The target is a lamin tail domain-containing protein from Bacteroidota, possibly just one domain of it, and the binder is a 63-residue minibinder.

Target sequence: MSLTLHSVTNASTPAAEGVWLRASTAVNAKGYAVIDRTFNGDGTPSNEFRHIYLFPDVVIGKDEWIRLVTGTGTYQKAKPDKNGQVVHLFYWGSGTCVWNDKGGDTAALIQYTTVNTKPVPTEPK

Starting binder: SLSMLERYGPFYDEEDGKVRIPLFDVVTQEAHVYKFDTEKEMKEFLREERGFTDEELKRLKKQ

This is the structural model for those sequences.
Amino acid sequence: MSLTLHSVTNASTPAAEGVWLRASTAVNAKGYAVIDRTFNGDGTPSNEFRHIYLFPDVVIGKDEWIRLVTGTGTYQKAKPDKNGQVVHLFYWGSGTCVWNDKGGDTAALIQYTTVNTKPVPTEPK
Amino acid sequence: SLSMLERYGPFYDEEDGKVRIPLFDVVTQEAHVYKFDTEKEMKEFLREERGFTDEELKRLKKQ
Repeated sequence: MSLTLHSVTNASTPAAEGVWLRASTAVNAKGYAVIDRTFNGDGTPSNEFRHIYLFPDVVIGKDEWIRLVTGTGTYQKAKPDKNGQVVHLFYWGSGTCVWNDKGGDTAALIQYTTVNTKPVPTEPK
Repeated sequence: SLSMLERYGPFYDEEDGKVRIPLFDVVTQEAHVYKFDTEKEMKEFLREERGFTDEELKRLKKQ
């Protein structure tokens, strides 16, 4: 797989909370999303998604990483130091944490294709 | 310092003869991923260059 979910940083603030992804081959992040998955009381997957982050059109090079920060900030491509690898910083822009440690949460990296879109109509005044 | 702000970890892996550890500094908003030949080199670097304490090194999680 080109892009994989490496780890989840569970923390008490959105600024500290986030996830790490790694690209084993060059890949455009567009068409990938990070979601939380929940499960019903019987252990089956829930159809309820509480949070989703859709990556924009950015190429992630081979052996480069993504840090998706829950909190606010502006995209940047961090330059590596001596022993480092390139990191792309993306920001969810949430004022609250996405992940909790009370159970029921699973972080998932998904790949998707948009079939079509329609504007949502507004009610006439 | 890139020392521990995480409740669990940080996490590191060993793959293809290399050890990799991603670290995020909340204060500076700096993201780093370091690569080493061995766990020993990783831990030495974290202690000497990034100020990890013995307690912080013990919290590292291999996956």

The site lies mostly on target strands, where W20, W65, V87 and L89 offer a hydrophobic surface alongside H6, R22 and R67. Target loops contribute A15, A16 and the stretch from D81 to Q85. The starting binder meets this surface chiefly with three strands and its first helix. Every structure and binding effect described here is a computational prediction, with nothing measured.

## Mutant 1: G9N and P22F

Binder G9, in a loop, has no steady contact, while P22 on strand 2 rests against target H6, W20 and W65. The mutant outperforms the start in silico and becomes the working design.

F22 keeps the same three partners, and N9 hydrogen-bonds to the target backbone at N10 and A16. Binder F11 gains packing, while the first helix loses some contacts. A phenyl ring plausibly suits this aromatic patch better than proline, but either swap could be responsible.

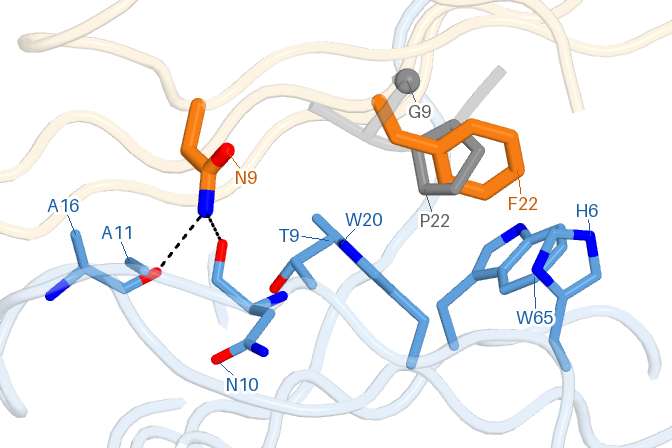
P22F and G9N near target H6, N10, A16, W20 and W65, with old side chains gray, new ones orange and target residues blue. Here and below, any dashes link polar atoms that lie close in one sampled model; only those that persist from model to model count as bonds in the text.

## Mutant 2: N9S and V26I

Binder N9 bonds to the backbone of target N10 and A16, and loop residue V26 leans on A16. In silico, the pair outperforms the working design, and both swaps carry forward.

S9 only grazes target T9 and A16, I26 stays on A16, and binder Q29 trades a hydrogen bond with target Y91 for one with the T72 backbone. Isoleucine may fill its space better, though the contacts offer no clear explanation.

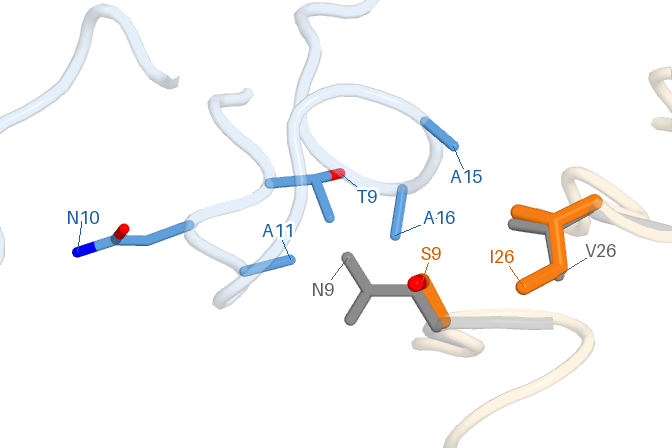
N9S and V26I beside target T9, N10, A15 and A16.

## Mutant 3: S9N and D13F

Binder S9 brushes target T9 and A16, and D13 on strand 1 hydrogen-bonds to target H6. This mutant underperforms badly in silico and is dropped.

N9 lies against target T9. F13 meets H6 without a hydrogen bond, and binder F11 loses its contact with that histidine. Disturbance around H6 is a plausible cause, although N9 may share the blame.

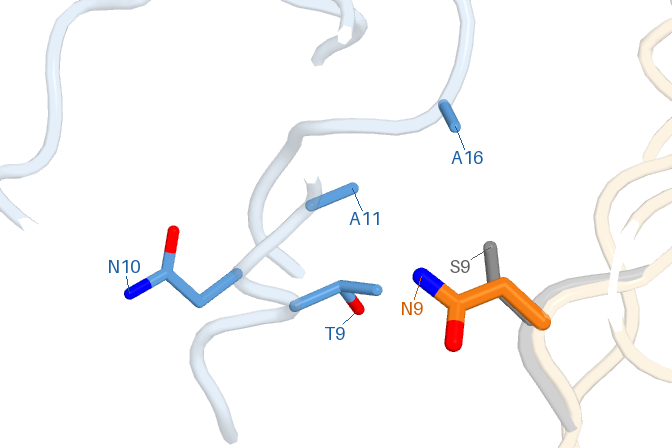
S9N with target T9, N10, A11 and A16.

## Mutant 4: R20M and V33Y

Binder R20 on strand 2 touches target W65, close to the like-charged R22. Binder V33 on strand 3 packs against target W20, W65 and Q85, pairing backbones with Q85. Together the swaps underperform by a wide margin in silico.

M20 retains W65, but Y33 lies against target N83, G84 and Q85, giving up both tryptophans and the backbone bond. Tyrosine is probably too large for the valine's niche, outweighing any relief of charge repulsion.

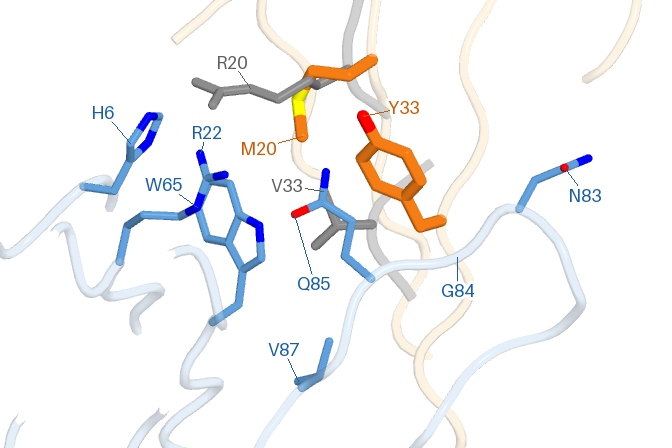
V33Y and R20M among target R22, W65, N83, G84 and Q85.

## Mutant 5: D13L and K35V

Binder D13 bonds to target H6, and K35 on strand 3 lies against target Q85. The result underperforms in silico, so the working design stands.

L13 hardly reaches H6, while V35 keeps Q85 and adds a backbone bond to target N83. Losing the aspartate may cost more than that bond returns, but the two effects are not separated.

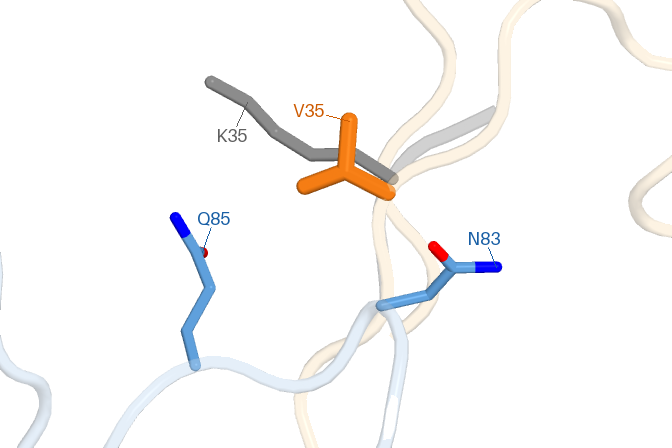
K35V next to target N83 and Q85.

## Mutant 6: F11Y and E49T

Binder F11 on strand 1 contacts target H6, S7 and W20, while E49 on helix 2 has no lasting target partner. The mutant roughly matches the working design in silico and is not kept.

Y11 gains a hydrogen bond to S7 and loses H6, which looks like an even trade. T49 likewise stays out of the interface.

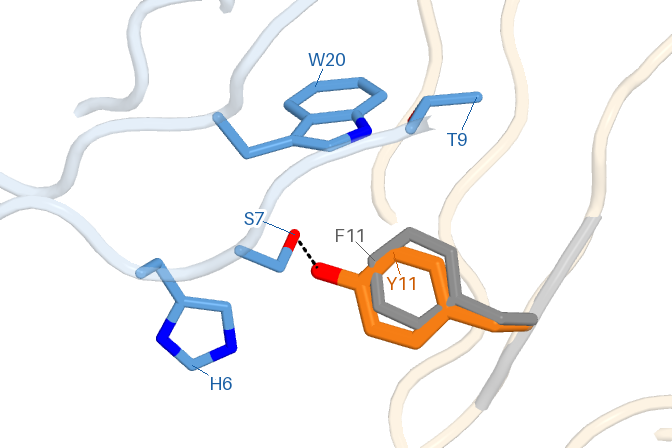
F11Y with target H6, S7, T9 and W20.

## Mutant 7: F24Q and H32Y

Binder F24 on strand 2 covers target R67, V69 and L89, and H32 on strand 3 skims target W20, D81 and V87. Performance in silico is about level, and neither swap is retained.

Q24 gives up L89 but hydrogen-bonds to R67 and the backbone of target A15. Y32 remains peripheral. Polar bonds at binder position 24 seem able to replace some hydrophobic packing.

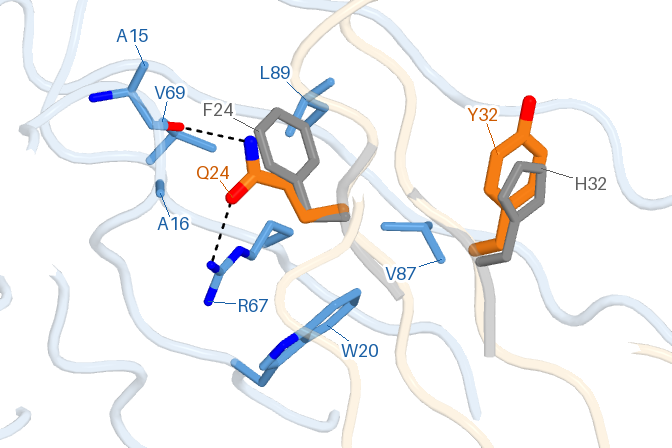
F24Q and H32Y near target A15, W20, R67, V69 and V87.

## Mutant 8: A31E

The methyl group of binder A31, on strand 3, sits against target W20, V87 and L89. This single swap severely underperforms in silico.

The binder can no longer be placed reliably, so there are no new contacts to read. Glutamate presumably forces both bulk and charge into a tight hydrophobic space.

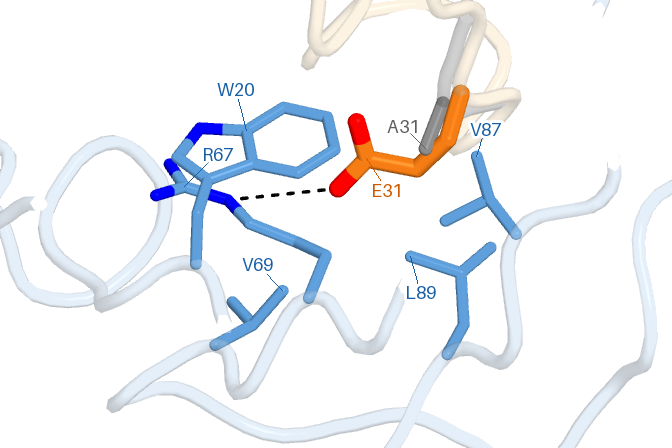
A31E with target W20, R67, V87 and L89.

## Mutant 9: V33Q

Binder V33 nestles against target W20, W65 and Q85. With glutamine there, the design heavily underperforms in silico.

Q33 preserves the backbone pairing with Q85 and even hydrogen-bonds to W65. However, it leaves W20, and binder A31 loses target W20 and L89. The added bond apparently cannot repay the lost nonpolar packing and the cost of burying an amide.

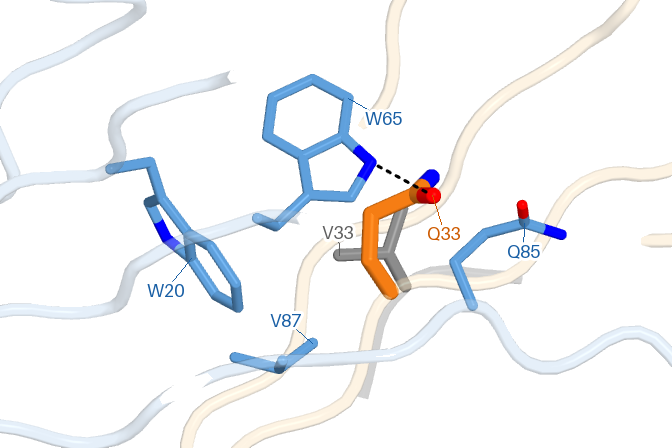
V33Q among target W20, W65, Q85 and V87.

## Mutant 10: S9N and R20F

Binder S9 lightly touches target T9 and A16, while R20 lies on target W65 near R22. The combination underperforms in silico and is set aside.

N9 packs against T9 and bonds to the target N10 backbone. F20 keeps W65, but binder A31 loses target L89. Removing the like-charge pair again brings no net gain, though the return to asparagine could be what hurts.

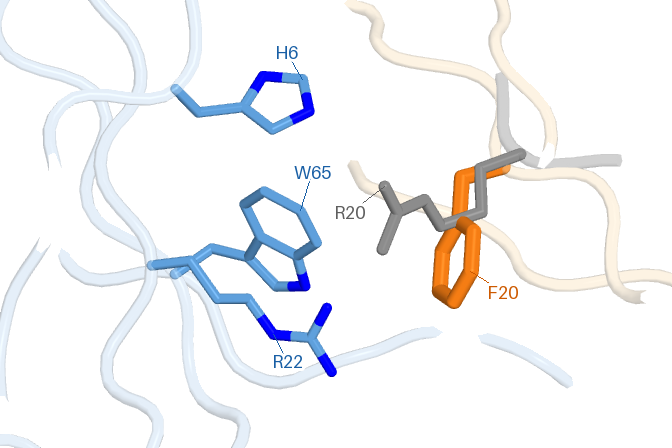
R20F beside target H6, R22 and W65.

## Mutant 11: F24N

The ring of binder F24 rests on target R67, V69 and L89. Asparagine outperforms it in silico, and F24N joins the working design.

N24 still touches R67 and hydrogen-bonds to the target A15 backbone. Nearby, binder I26 reaches A15, binder Q29 adds a backbone bond to target Q76, and binder A31 exchanges target V87 for R67. The short amide probably lets this region settle closer. Glutamine made similar contacts in mutant 7 without a gain, so either its extra length or the accompanying H32Y may matter.

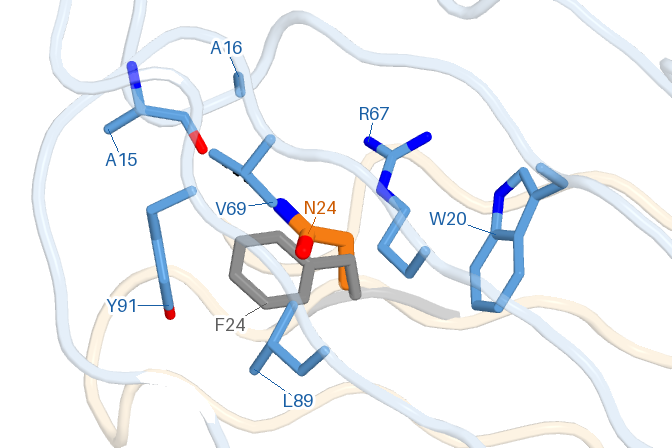
F24N with target A15, A16, R67, V69 and L89.

## Mutant 12: D13G and A31L

Binder D13 bonds to target H6, and A31 now contacts target W20, R67 and L89. In silico, this mutant underperforms drastically.

No dependable binding arrangement emerges. Leucine may crowd the sheet even without a charge, while glycine may also loosen the binder's first strand.

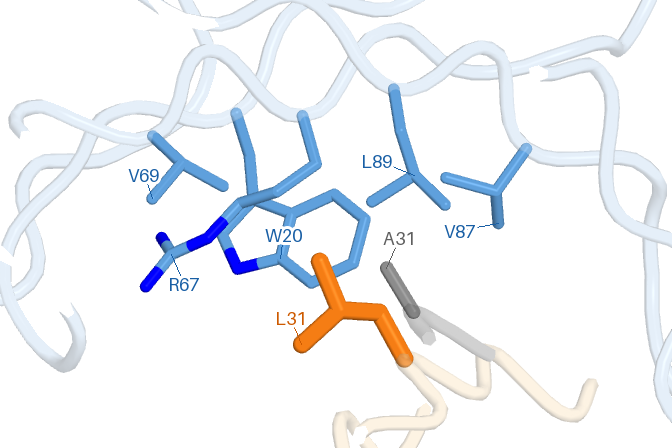
A31L near target W20, R67, V87 and L89.

## Mutant 13: D13N and A31I

The same binder positions change, with D13 starting on target H6 and A31 on target W20, R67 and L89. The pair greatly underperforms the working design in silico.

The binder shifts. I31 touches target R67, V87 and L89 but misses W20, N13 merely grazes target W65, and binder F22 loses H6. Excess bulk at position 31 would fit all three replacements there, although D13N may contribute.

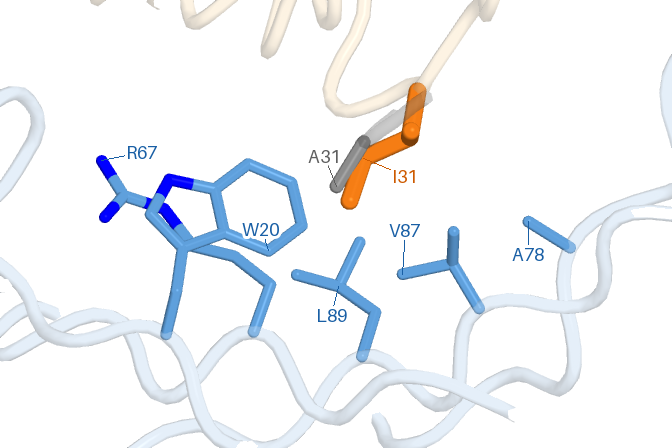
A31I with target W20, R67, A78, V87 and L89.

## Mutant 14: R20Y and I26V

Binder R20 meets target W65 near R22, and I26 covers target A15 and A16. The mutant comes out about even in silico, leaving the working design unchanged.

Both new residues keep the old packing partners, which may explain the tie. Binder E15 forms a salt bridge with target R22, and the binder gains contacts with target N83, without net benefit.

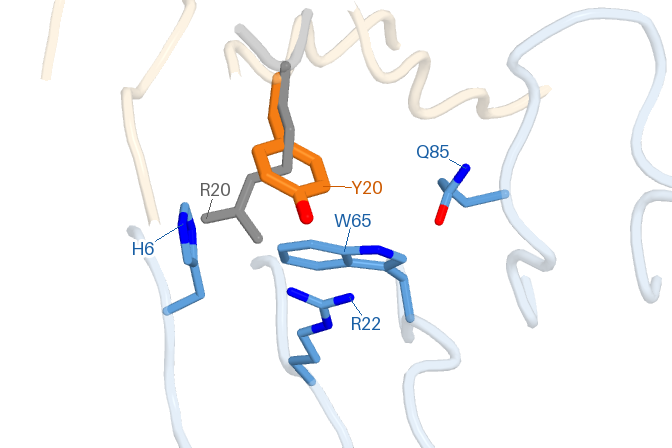
R20Y beside target H6, R22, W65 and Q85.

## Mutant 15: Y34N

Binder Y34 on strand 3 lies against target N83 and G84. Asparagine performs comparably in silico and is not adopted.

N34 hydrogen-bonds to target D81, and salt bridges form from binder R50 to D81 and from binder E15 to target R22. These polar contacts seem to offset the lost ring packing.

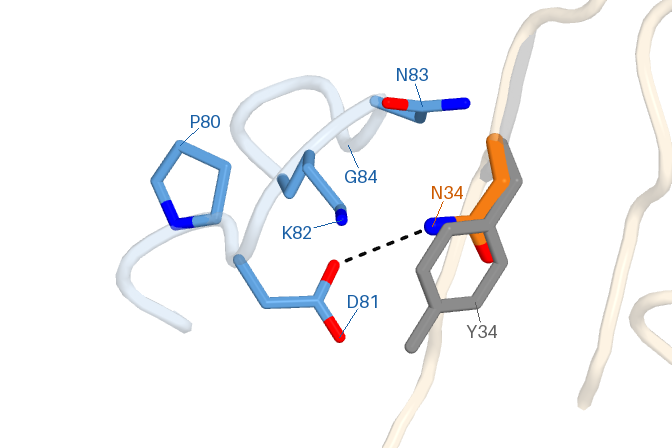
Y34N along the target loop from P80 to G84.

## Mutant 16: F22W and K35A

Binder F22 packs against target H6, W20 and W65, and K35 pairs backbones with target N83. In silico the result is essentially a tie, and neither swap is kept.

W22 holds the same partners and A35 preserves the pairing, which suggests the lysine side chain is dispensable. Binder D13 and N24 lose their hydrogen bonds to the target, perhaps cancelling any benefit from the larger ring.

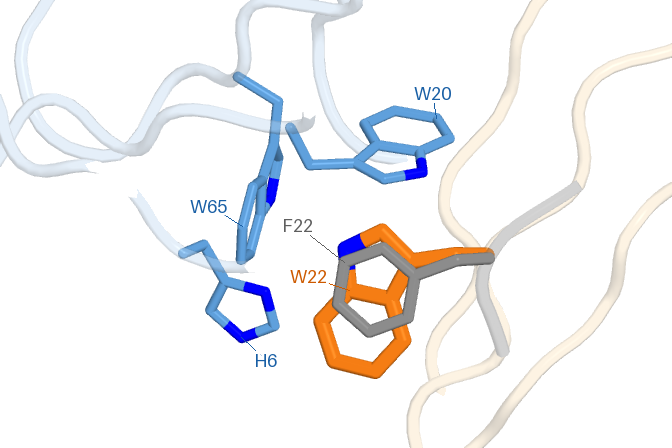
F22W against target H6, W20 and W65.

## The resulting design

The best design is mutant 11, which carries G9S, P22F, F24N and V26I relative to the start. It far outperforms the start in silico, and its interface is predicted with confidence.

Final binder: SLSMLERYSPFYDEEDGKVRIFLNDIVTQEAHVYKFDTEKEMKEFLREERGFTDEELKRLKKQ

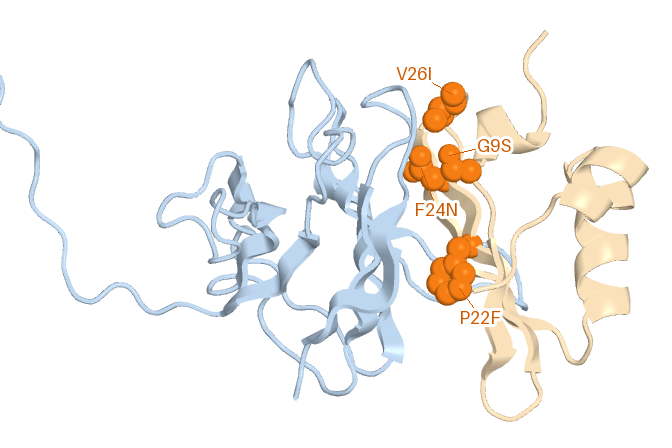
The whole final complex, with the target pale blue, the binder pale orange and side chains that differ from the start as orange spheres.

## What this target wants

The predictions favor compact nonpolar residues on binder strand 3: alanine at 31 against target W20 and L89, and valine at 33 against target W20 and W65. Backbone bonds from binder positions 33 and 35 to target Q85 and N83 accompany this packing.

They also favor aromatic rings at binder positions 11 and 22, around target H6 and W20, and a short amide at 24 facing the target A15 backbone. A branched aliphatic residue at binder position 26 suits target A15 and A16. Of the retained swaps, only F24N has a benefit shown in isolation.

Binder positions 20, 34 and 35 appear more tolerant. Keeping binder D13 and S9 is prudent, since every mutant replacing either one underperforms, though always alongside another swap. Above all, the predictions argue against enlarging binder A31 or putting a long polar or bulky side chain in place of V33.